Researcher: The target is a cyclic nucleotide-binding domain-containing protein from Comamonadaceae, and the binder has 67 residues. How does it sit?

Target: MSEKLLGLALAFAHPIDPETPANALTDAQWAALAGYLVQIPLVEAEILFQRRRQERSLYFIETGRVHIHYENDKGAIRAALVSAGSLFGEASFLGNLPRQATAQVAAAGRAWQLSRLKFTELYTRQPDLALQIIQLAGTTLAQRARNARRRPAIA

Starting binder: DEDEEDEEEREEELRYYELALISFIAFLLRLRKEHKPSSSSRKKINMIIAYFRRLARELMELIEEDD

The two are predicted to dock like this:
Amino acid sequence: MSEKLLGLALAFAHPIDPETPANALTDAQWAALAGYLVQIPLVEAEILFQRRRQERSLYFIETGRVHIHYENDKGAIRAALVSAGSLFGEASFLGNLPRQATAQVAAAGRAWQLSRLKFTELYTRQPDLALQIIQLAGTTLAQRARNARRRPAIA
Amino acid sequence: DEDEEDEEEREEELRYYELALISFIAFLLRLRKEHKPSSSSRKKINMIIAYFRRLARELMELIEEDD
Repeated sequence: MSEKLLGLALAFAHPIDPETPANALTDAQWAALAGYLVQIPLVEAEILFQRRRQERSLYFIETGRVHIHYENDKGAIRAALVSAGSLFGEASFLGNLPRQATAQVAAAGRAWQLSRLKFTELYTRQPDLALQIIQLAGTTLAQRARNARRRPAIA
Repeated sequence: DEDEEDEEEREEELRYYELALISFIAFLLRLRKEHKPSSSSRKKINMIIAYFRRLARELMELIEEDD
């Protein structure tokens, strides 16, 4: 049980996306997160959340790939890929804002969901770990903002 | 005309990032005030706030750059 997130921890130690921040969590910290995350199967083509919806969970990808996309006013599709060892949903999670893009599974696999409610429980019980998650999410947001040409859409 | 639209979309995206960071800083300030964290947790909260304030300034600079 303490090793429930071993696959996720390994993915974040060896992220596929070159712009992913360095892994900020220890193996012990990943193990402590196990009680706060919900496993989400990534089924190809399934929509995880839609643009403009009030859904604010943070997602961690163990295996598979997710497209973050939207259609602009001219009908052109703007899209970015998020792969194993990366998180997504950070902007809406941090900002308490509606989604700015749709997240759709591009390749099957496994992800883990941290809801805002579970995050509140995490902060109450393990504040230092909650702060590490916040720092990871914010660093990811900043790195994506700096590379906006490579990631035209965010969630 | 396509370069103009790309710039508008980039600017809108960066403003969304900025709003997210500002809301997050406000959340951290409330957390610090309401939960009276330990000395080590307070130090970490302060470091994260300073880091995100710097990121927000960097985003404002990106919005002003023409690239």

Modeller: Two helices joined by a loop lie against the target. The first sets Y16, A20, F24 and F27 on a largely nonpolar surface including target L97, A91, L94 and F119. The second follows the target helix from D128 to R146. These structures and all effects on binding are a model's predictions, not measurements.

Researcher: Binder F52 rests on target G138. Which way does affinity move with F52W?

Modeller: Downward, by prediction, and no reliable pose emerges. Glycine leaves a shallow space against the target helix that may fit a phenyl ring but not the larger indole. The starting design remains our template, the best so far.

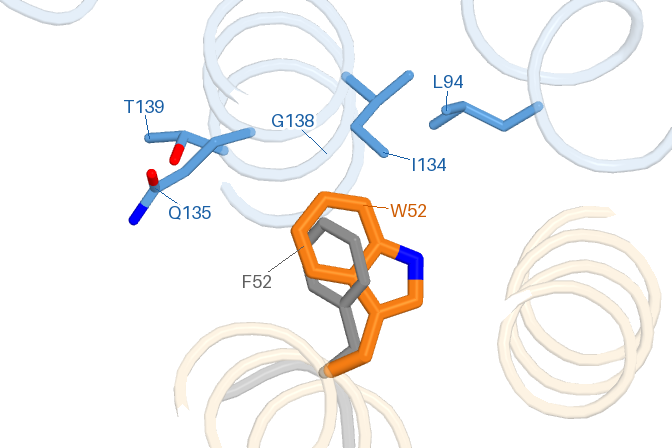
F52W near target I134, Q135 and G138, with the old side chain gray, the new one orange and target residues blue. Throughout, dashed lines are the polar contacts of just the one model drawn; the text counts only contacts that most of the models share.

Researcher: Binder E5 forms a salt bridge with target K74, and L14 grazes A145. Is binding diminished in the E5N/L14Q variant?

Modeller: No, predicted binding is about the same, so the template stays. N5 hardly reaches K74, while Q14 lies against target R149. The salt bridge may be worth little, or the new contact may offset its loss.

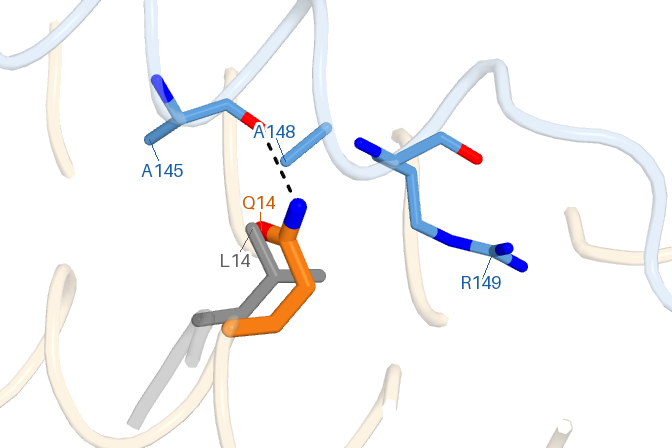
L14Q beside target A145, A148 and R149.

Researcher: Binder L28 contacts target I134, and L31 contacts Y123. Predict how L28W/L31I shifts affinity.

Modeller: It likely drops, and the variant is set aside. The pose is too uncertain to read contacts from. Tryptophan's bulk or isoleucine's branching near the backbone could spoil the fit, but their effects can't be separated.

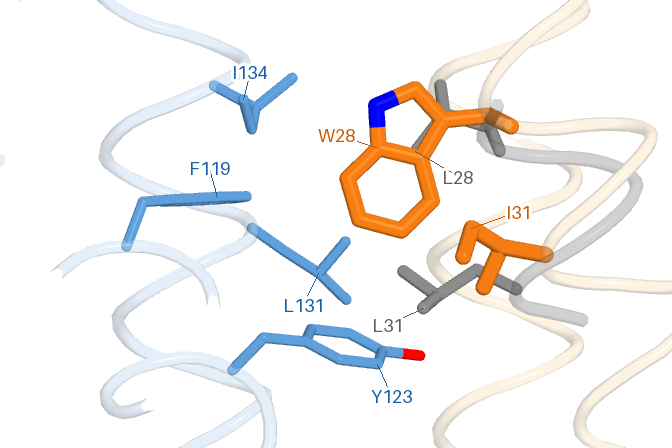
L28W/L31I with target F119, Y123, L131 and I134.

Researcher: Binder L14 only brushes target A145, and L62 has no lasting contact. True or false: L14R/L62E changes binding very little.

Modeller: True, as modelled, and the template stands. R14 lies against target R149, and E62 still has no partner. Binder E18 gains a salt bridge to R149 while E9 loses its bridge to R78, perhaps an even trade.

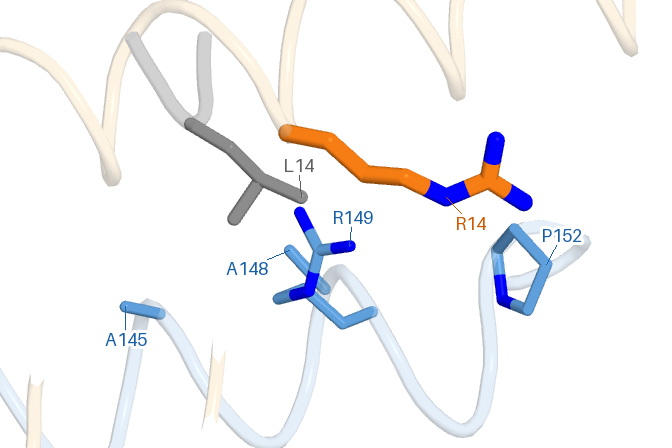
L14R near target A145, A148, R149 and P152.

Researcher: Binder E9 hydrogen-bonds to target N72 and pairs with R78, while F24 sits on L94 and I134. Where does affinity go with E9K/F24L?

Modeller: It is predicted to stay put, so neither mutation is kept. K9 rests on target I77 instead, and L24 retains the phenylalanine's partners. Apparently an acid at 9 is dispensable, and leucine can cover this nonpolar patch.

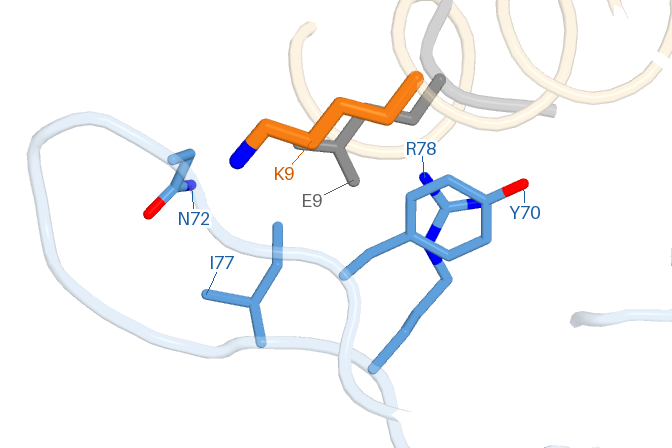
E9K among target Y70, N72, I77 and R78.

Researcher: Binder E8 makes no steady contact with the target. Is binding diminished with E8A?

Modeller: No, it is predicted to improve, and this becomes the template. A8 makes no contact either. Elsewhere, binder H35 gains a hydrogen bond to target Y123 and K44 a salt bridge to D128, while other contacts lapse. The contacts offer no clear explanation, though alanine may steady the helix and relieve charge crowding in a very acidic stretch.

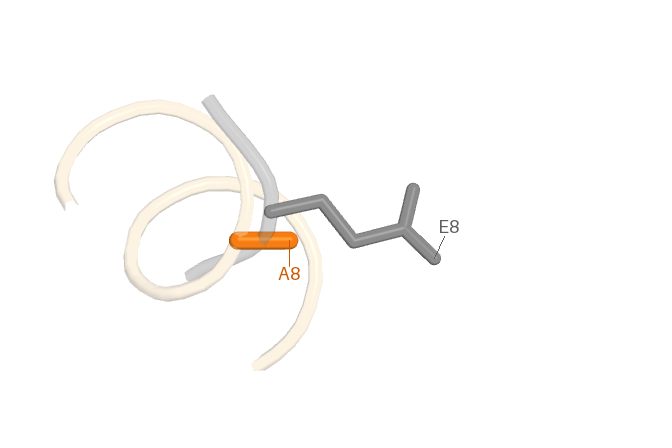
E8A, with no target residue close enough to draw.

Researcher: Binder D6 skims target R78, and P37 in the loop has no regular partner. What shift do you expect from D6E/P37F?

Modeller: Affinity likely rises, and both mutations carry forward. E6 has no steady contact, but F37 settles on target P127 and L131. Extending the nonpolar interface into the loop is a plausible cause, although neither mutation appears alone.

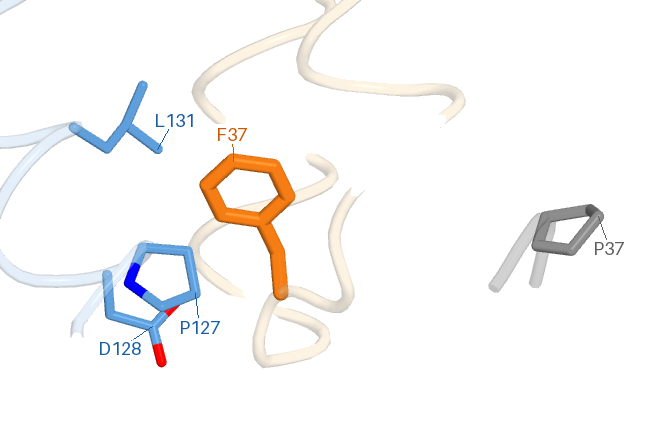
P37F by target P127, D128 and L131, with the old binder laid onto the new pose.

Researcher: Binder E9 hydrogen-bonds to target N72, and E34 has no steady contact. K44 lies on L131 and Q135 and hydrogen-bonds to Q132 and Q135. True or false: E9N/E34D/K44L makes little difference.

Modeller: False; predicted binding improves, and all three join the template. N9 keeps the bond to N72 and adds contact with target I77, while D34 stays free. L44 gives up the hydrogen bonds but still covers L131 and Q135. Leucine may suit that spot without the cost of burying a charge, though the credit could lie elsewhere.

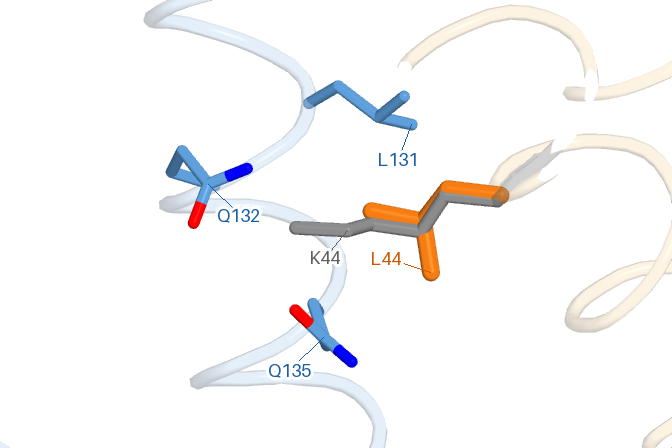
K44L against target L131, Q132 and Q135.

Researcher: Binder E12 forms a salt bridge with target R51, and L31 leans on Y123. Which direction does E12H/L31A take affinity?

Modeller: Steeply downward in the prediction, so the template holds. H12 scarcely meets R51 or Q100, A31 hardly reaches Y123, and binder H35 loses its contact with Y123 too. A charge pair and nonpolar packing fade together, and either loss could dominate.

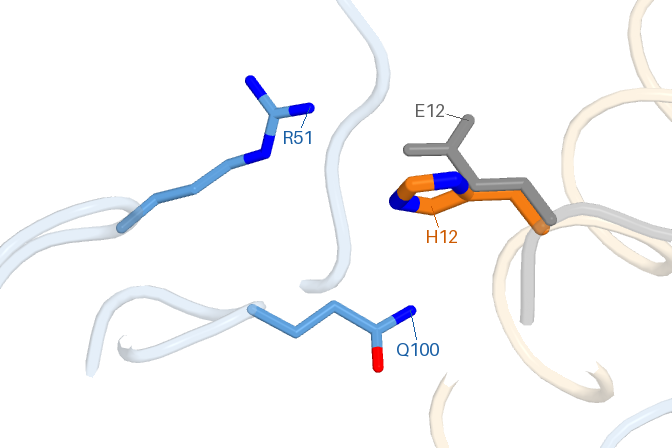
E12H near target R51 and Q100.

Researcher: Binder R10 sits near the like charge of target R151, and L21 touches L141. Does R10K/L21V diminish binding?

Modeller: No, computed binding is enhanced, giving a new template. V21 still touches L141. K10 lies along target R78 and R149 and hydrogen-bonds to the R149 backbone, while binder N9 gains bonds to the backbones of Y70 and A76. Lysine is also positive, so better placement among the arginines is a likelier reason than charge, and V21 may contribute.

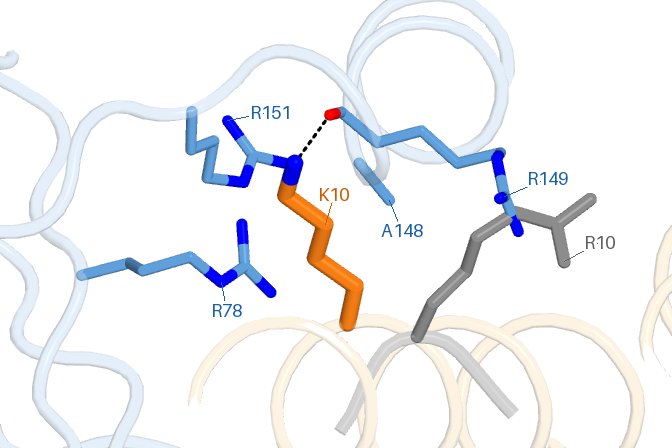
R10K among target R78, A148, R149 and R151.

Researcher: Binder H35 contacts target Y123 and T124. Y51 touches A142 and hydrogen-bonds to R146, and F52 covers G138, L141 and A142. Predict the shift with H35K/Y51E/F52M.

Modeller: Affinity is likely unchanged, and we keep the template. K35 loses its hold and M52 only grazes the phenylalanine's partners. However, E51 forms a salt bridge with R146, and binder D34 and K36 pick up Y123, which may compensate.

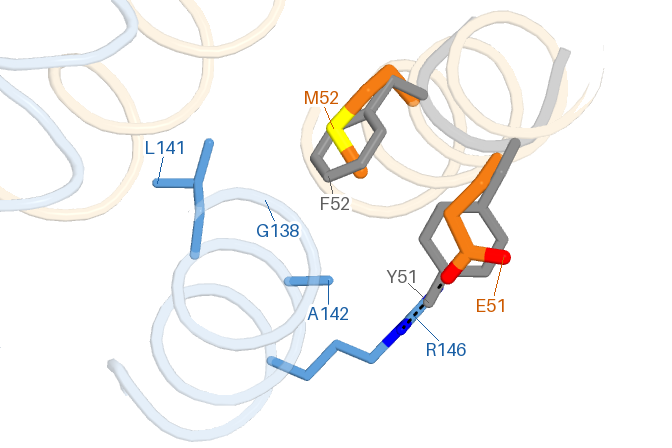
F52M and Y51E with target G138, L141, A142 and R146.

Researcher: Binder F24 now touches target L94, I134 and G138, and I48 touches Q135. True or false: F24L/I48M leaves binding much as it is.

Modeller: True, according to the prediction, so nothing carries forward. L24 retains only L94, while M48 reaches L131 as well as Q135. Both variants with leucine at 24 come out level, suggesting that a ring is optional there.

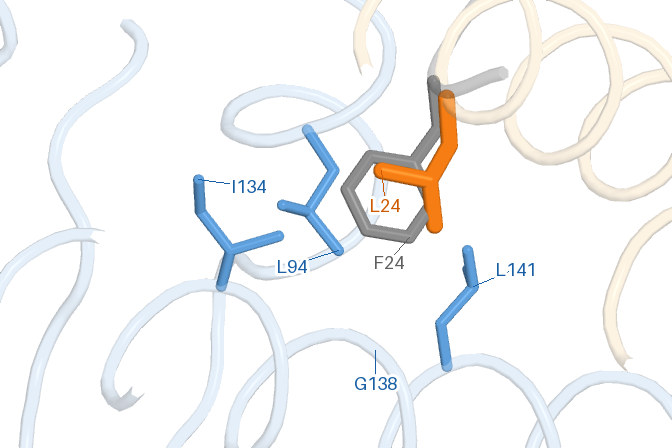
F24L beside target L94, I134, G138 and L141.

Researcher: Binder E6 now rests on target A153, and E58 pairs with R146. Which way does E6K/E58K move affinity?

Modeller: Predicted affinity falls, and the template is unchanged. K6 has no steady contact, and K58 lies against target R149 with the salt bridge gone. Binder N9 also loses its bonds to the target backbone. Replacing acids with lysines probably suits this arginine-rich region poorly.

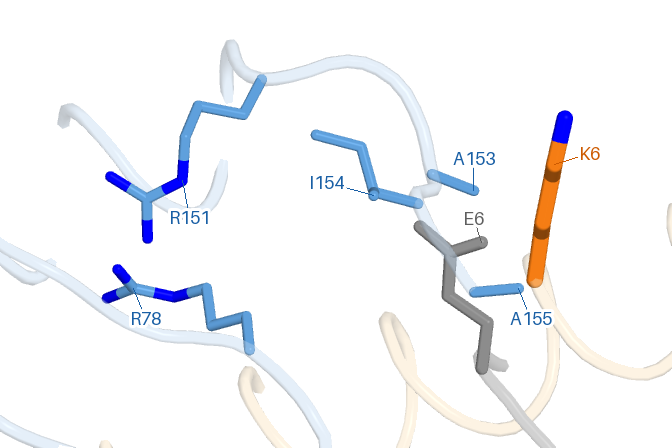
E6K near target R78, R151 and A153.

Researcher: Binder S38 hydrogen-bonds to target D128 through both backbone and side chain. Is binding diminished with S38D?

Modeller: Yes, in the model, so serine stays. D38 keeps the backbone bond but puts a carboxylate beside that of D128. Trading a hydrogen-bond donor for a repelling charge is the likely cause.

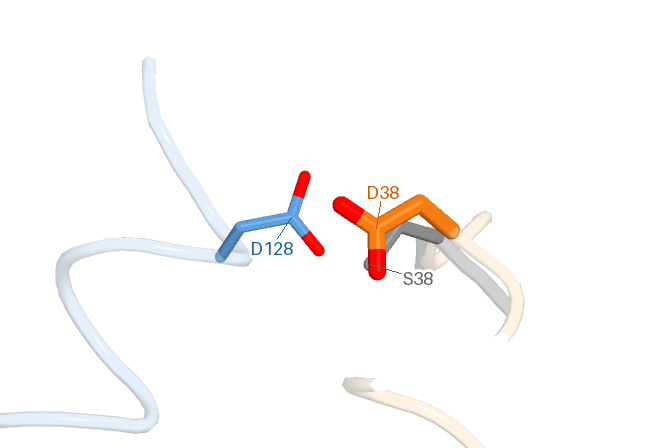
S38D next to target D128.

Researcher: Binder E13 bridges to target R78 and R151 and lies against Y70 and A148. A20 touches A91, and F52 covers G138, L141 and A142. What do you predict for E13D/A20L/F52M?

Modeller: Affinity likely drops, and the variant is not kept. D13 holds only R78, L20 touches L141 as well as A91, and M52 retains only A142. Aspartate may be too short to span the arginines, or leucine may crowd the interface. F52M also appears in a level variant, so it is hard to blame.

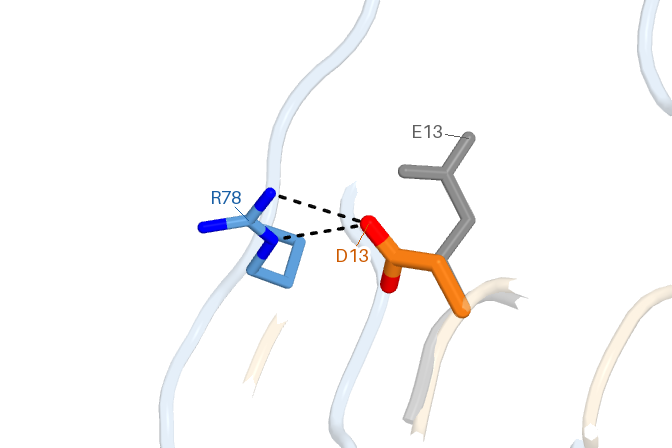
E13D by target R78, with the old binder laid onto the new pose.

Researcher: Binder E7 forms a salt bridge with target R149, as E58 does with R146. True or false: E7A/E58K has little effect.

Modeller: False; predicted binding deteriorates, and the template stays. Neither A7 nor K58 holds a contact, and N9 again loses its bonds to the target backbone. Both variants carrying E58K fare worse, which suggests the R146 pairing matters, though each also removes another acid.

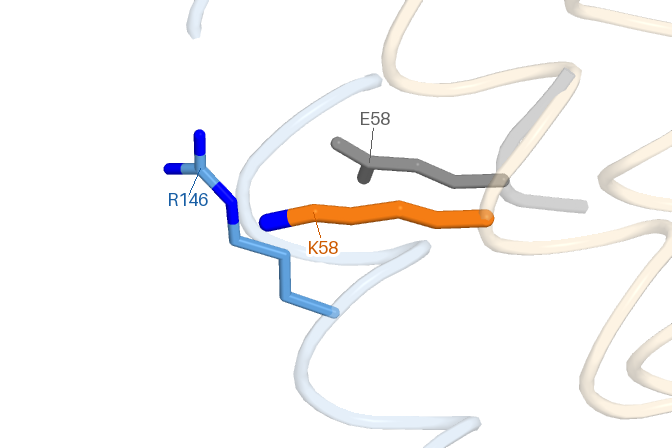
E58K near target R146.

Researcher: Which design is best overall?

Modeller: The one carrying D6E/E8A/E9N/R10K/L21V/E34D/P37F/K44L. It has a confidently modelled interface and is predicted to bind far better than the start.

Final binder: DEDEEEEANKEEELRYYELAVISFIAFLLRLRKDHKFSSSSRKLINMIIAYFRRLARELMELIEEDD

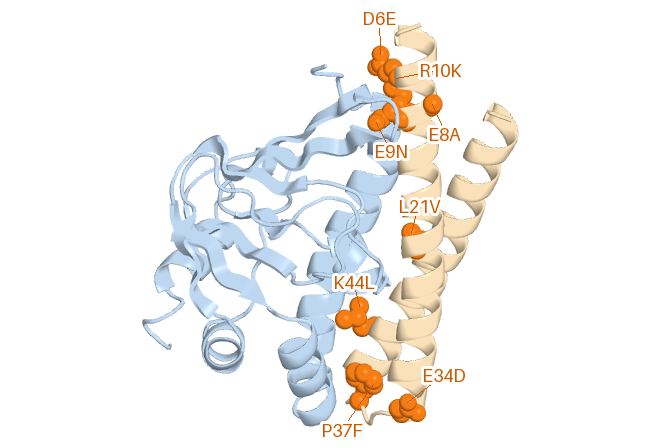
The whole final complex, with the target pale blue, the binder pale orange and side chains that differ from the start as orange spheres.

Researcher: What does this target want from a binder?

Modeller: The predictions favor a nonpolar core with well-placed polar edges. Binder Y16, Y17, A20, V21, F24, F27 and L31 cover the surface running from target L97 and L141 to Y123, with leucine tolerated at 24. F37 and L44 add nonpolar cover over target L131, and F52 lies over G138.

At the edges, they favor glutamates at binder 7, 12, 13 and 58, facing target R149, R51, R78 with R151, and R146 respectively. N9 and K10 supply hydrogen bonds to the target backbone, serine at 38 suits target D128, and alanine is preferred to glutamate at 8.

They argue against tryptophan at 52 and an acid at 38. More tentatively, since these mutations come in combinations, avoid extra bulk at 20 or 28, replacing L31, shortening E13, and removing the acids that pair with the target's arginines.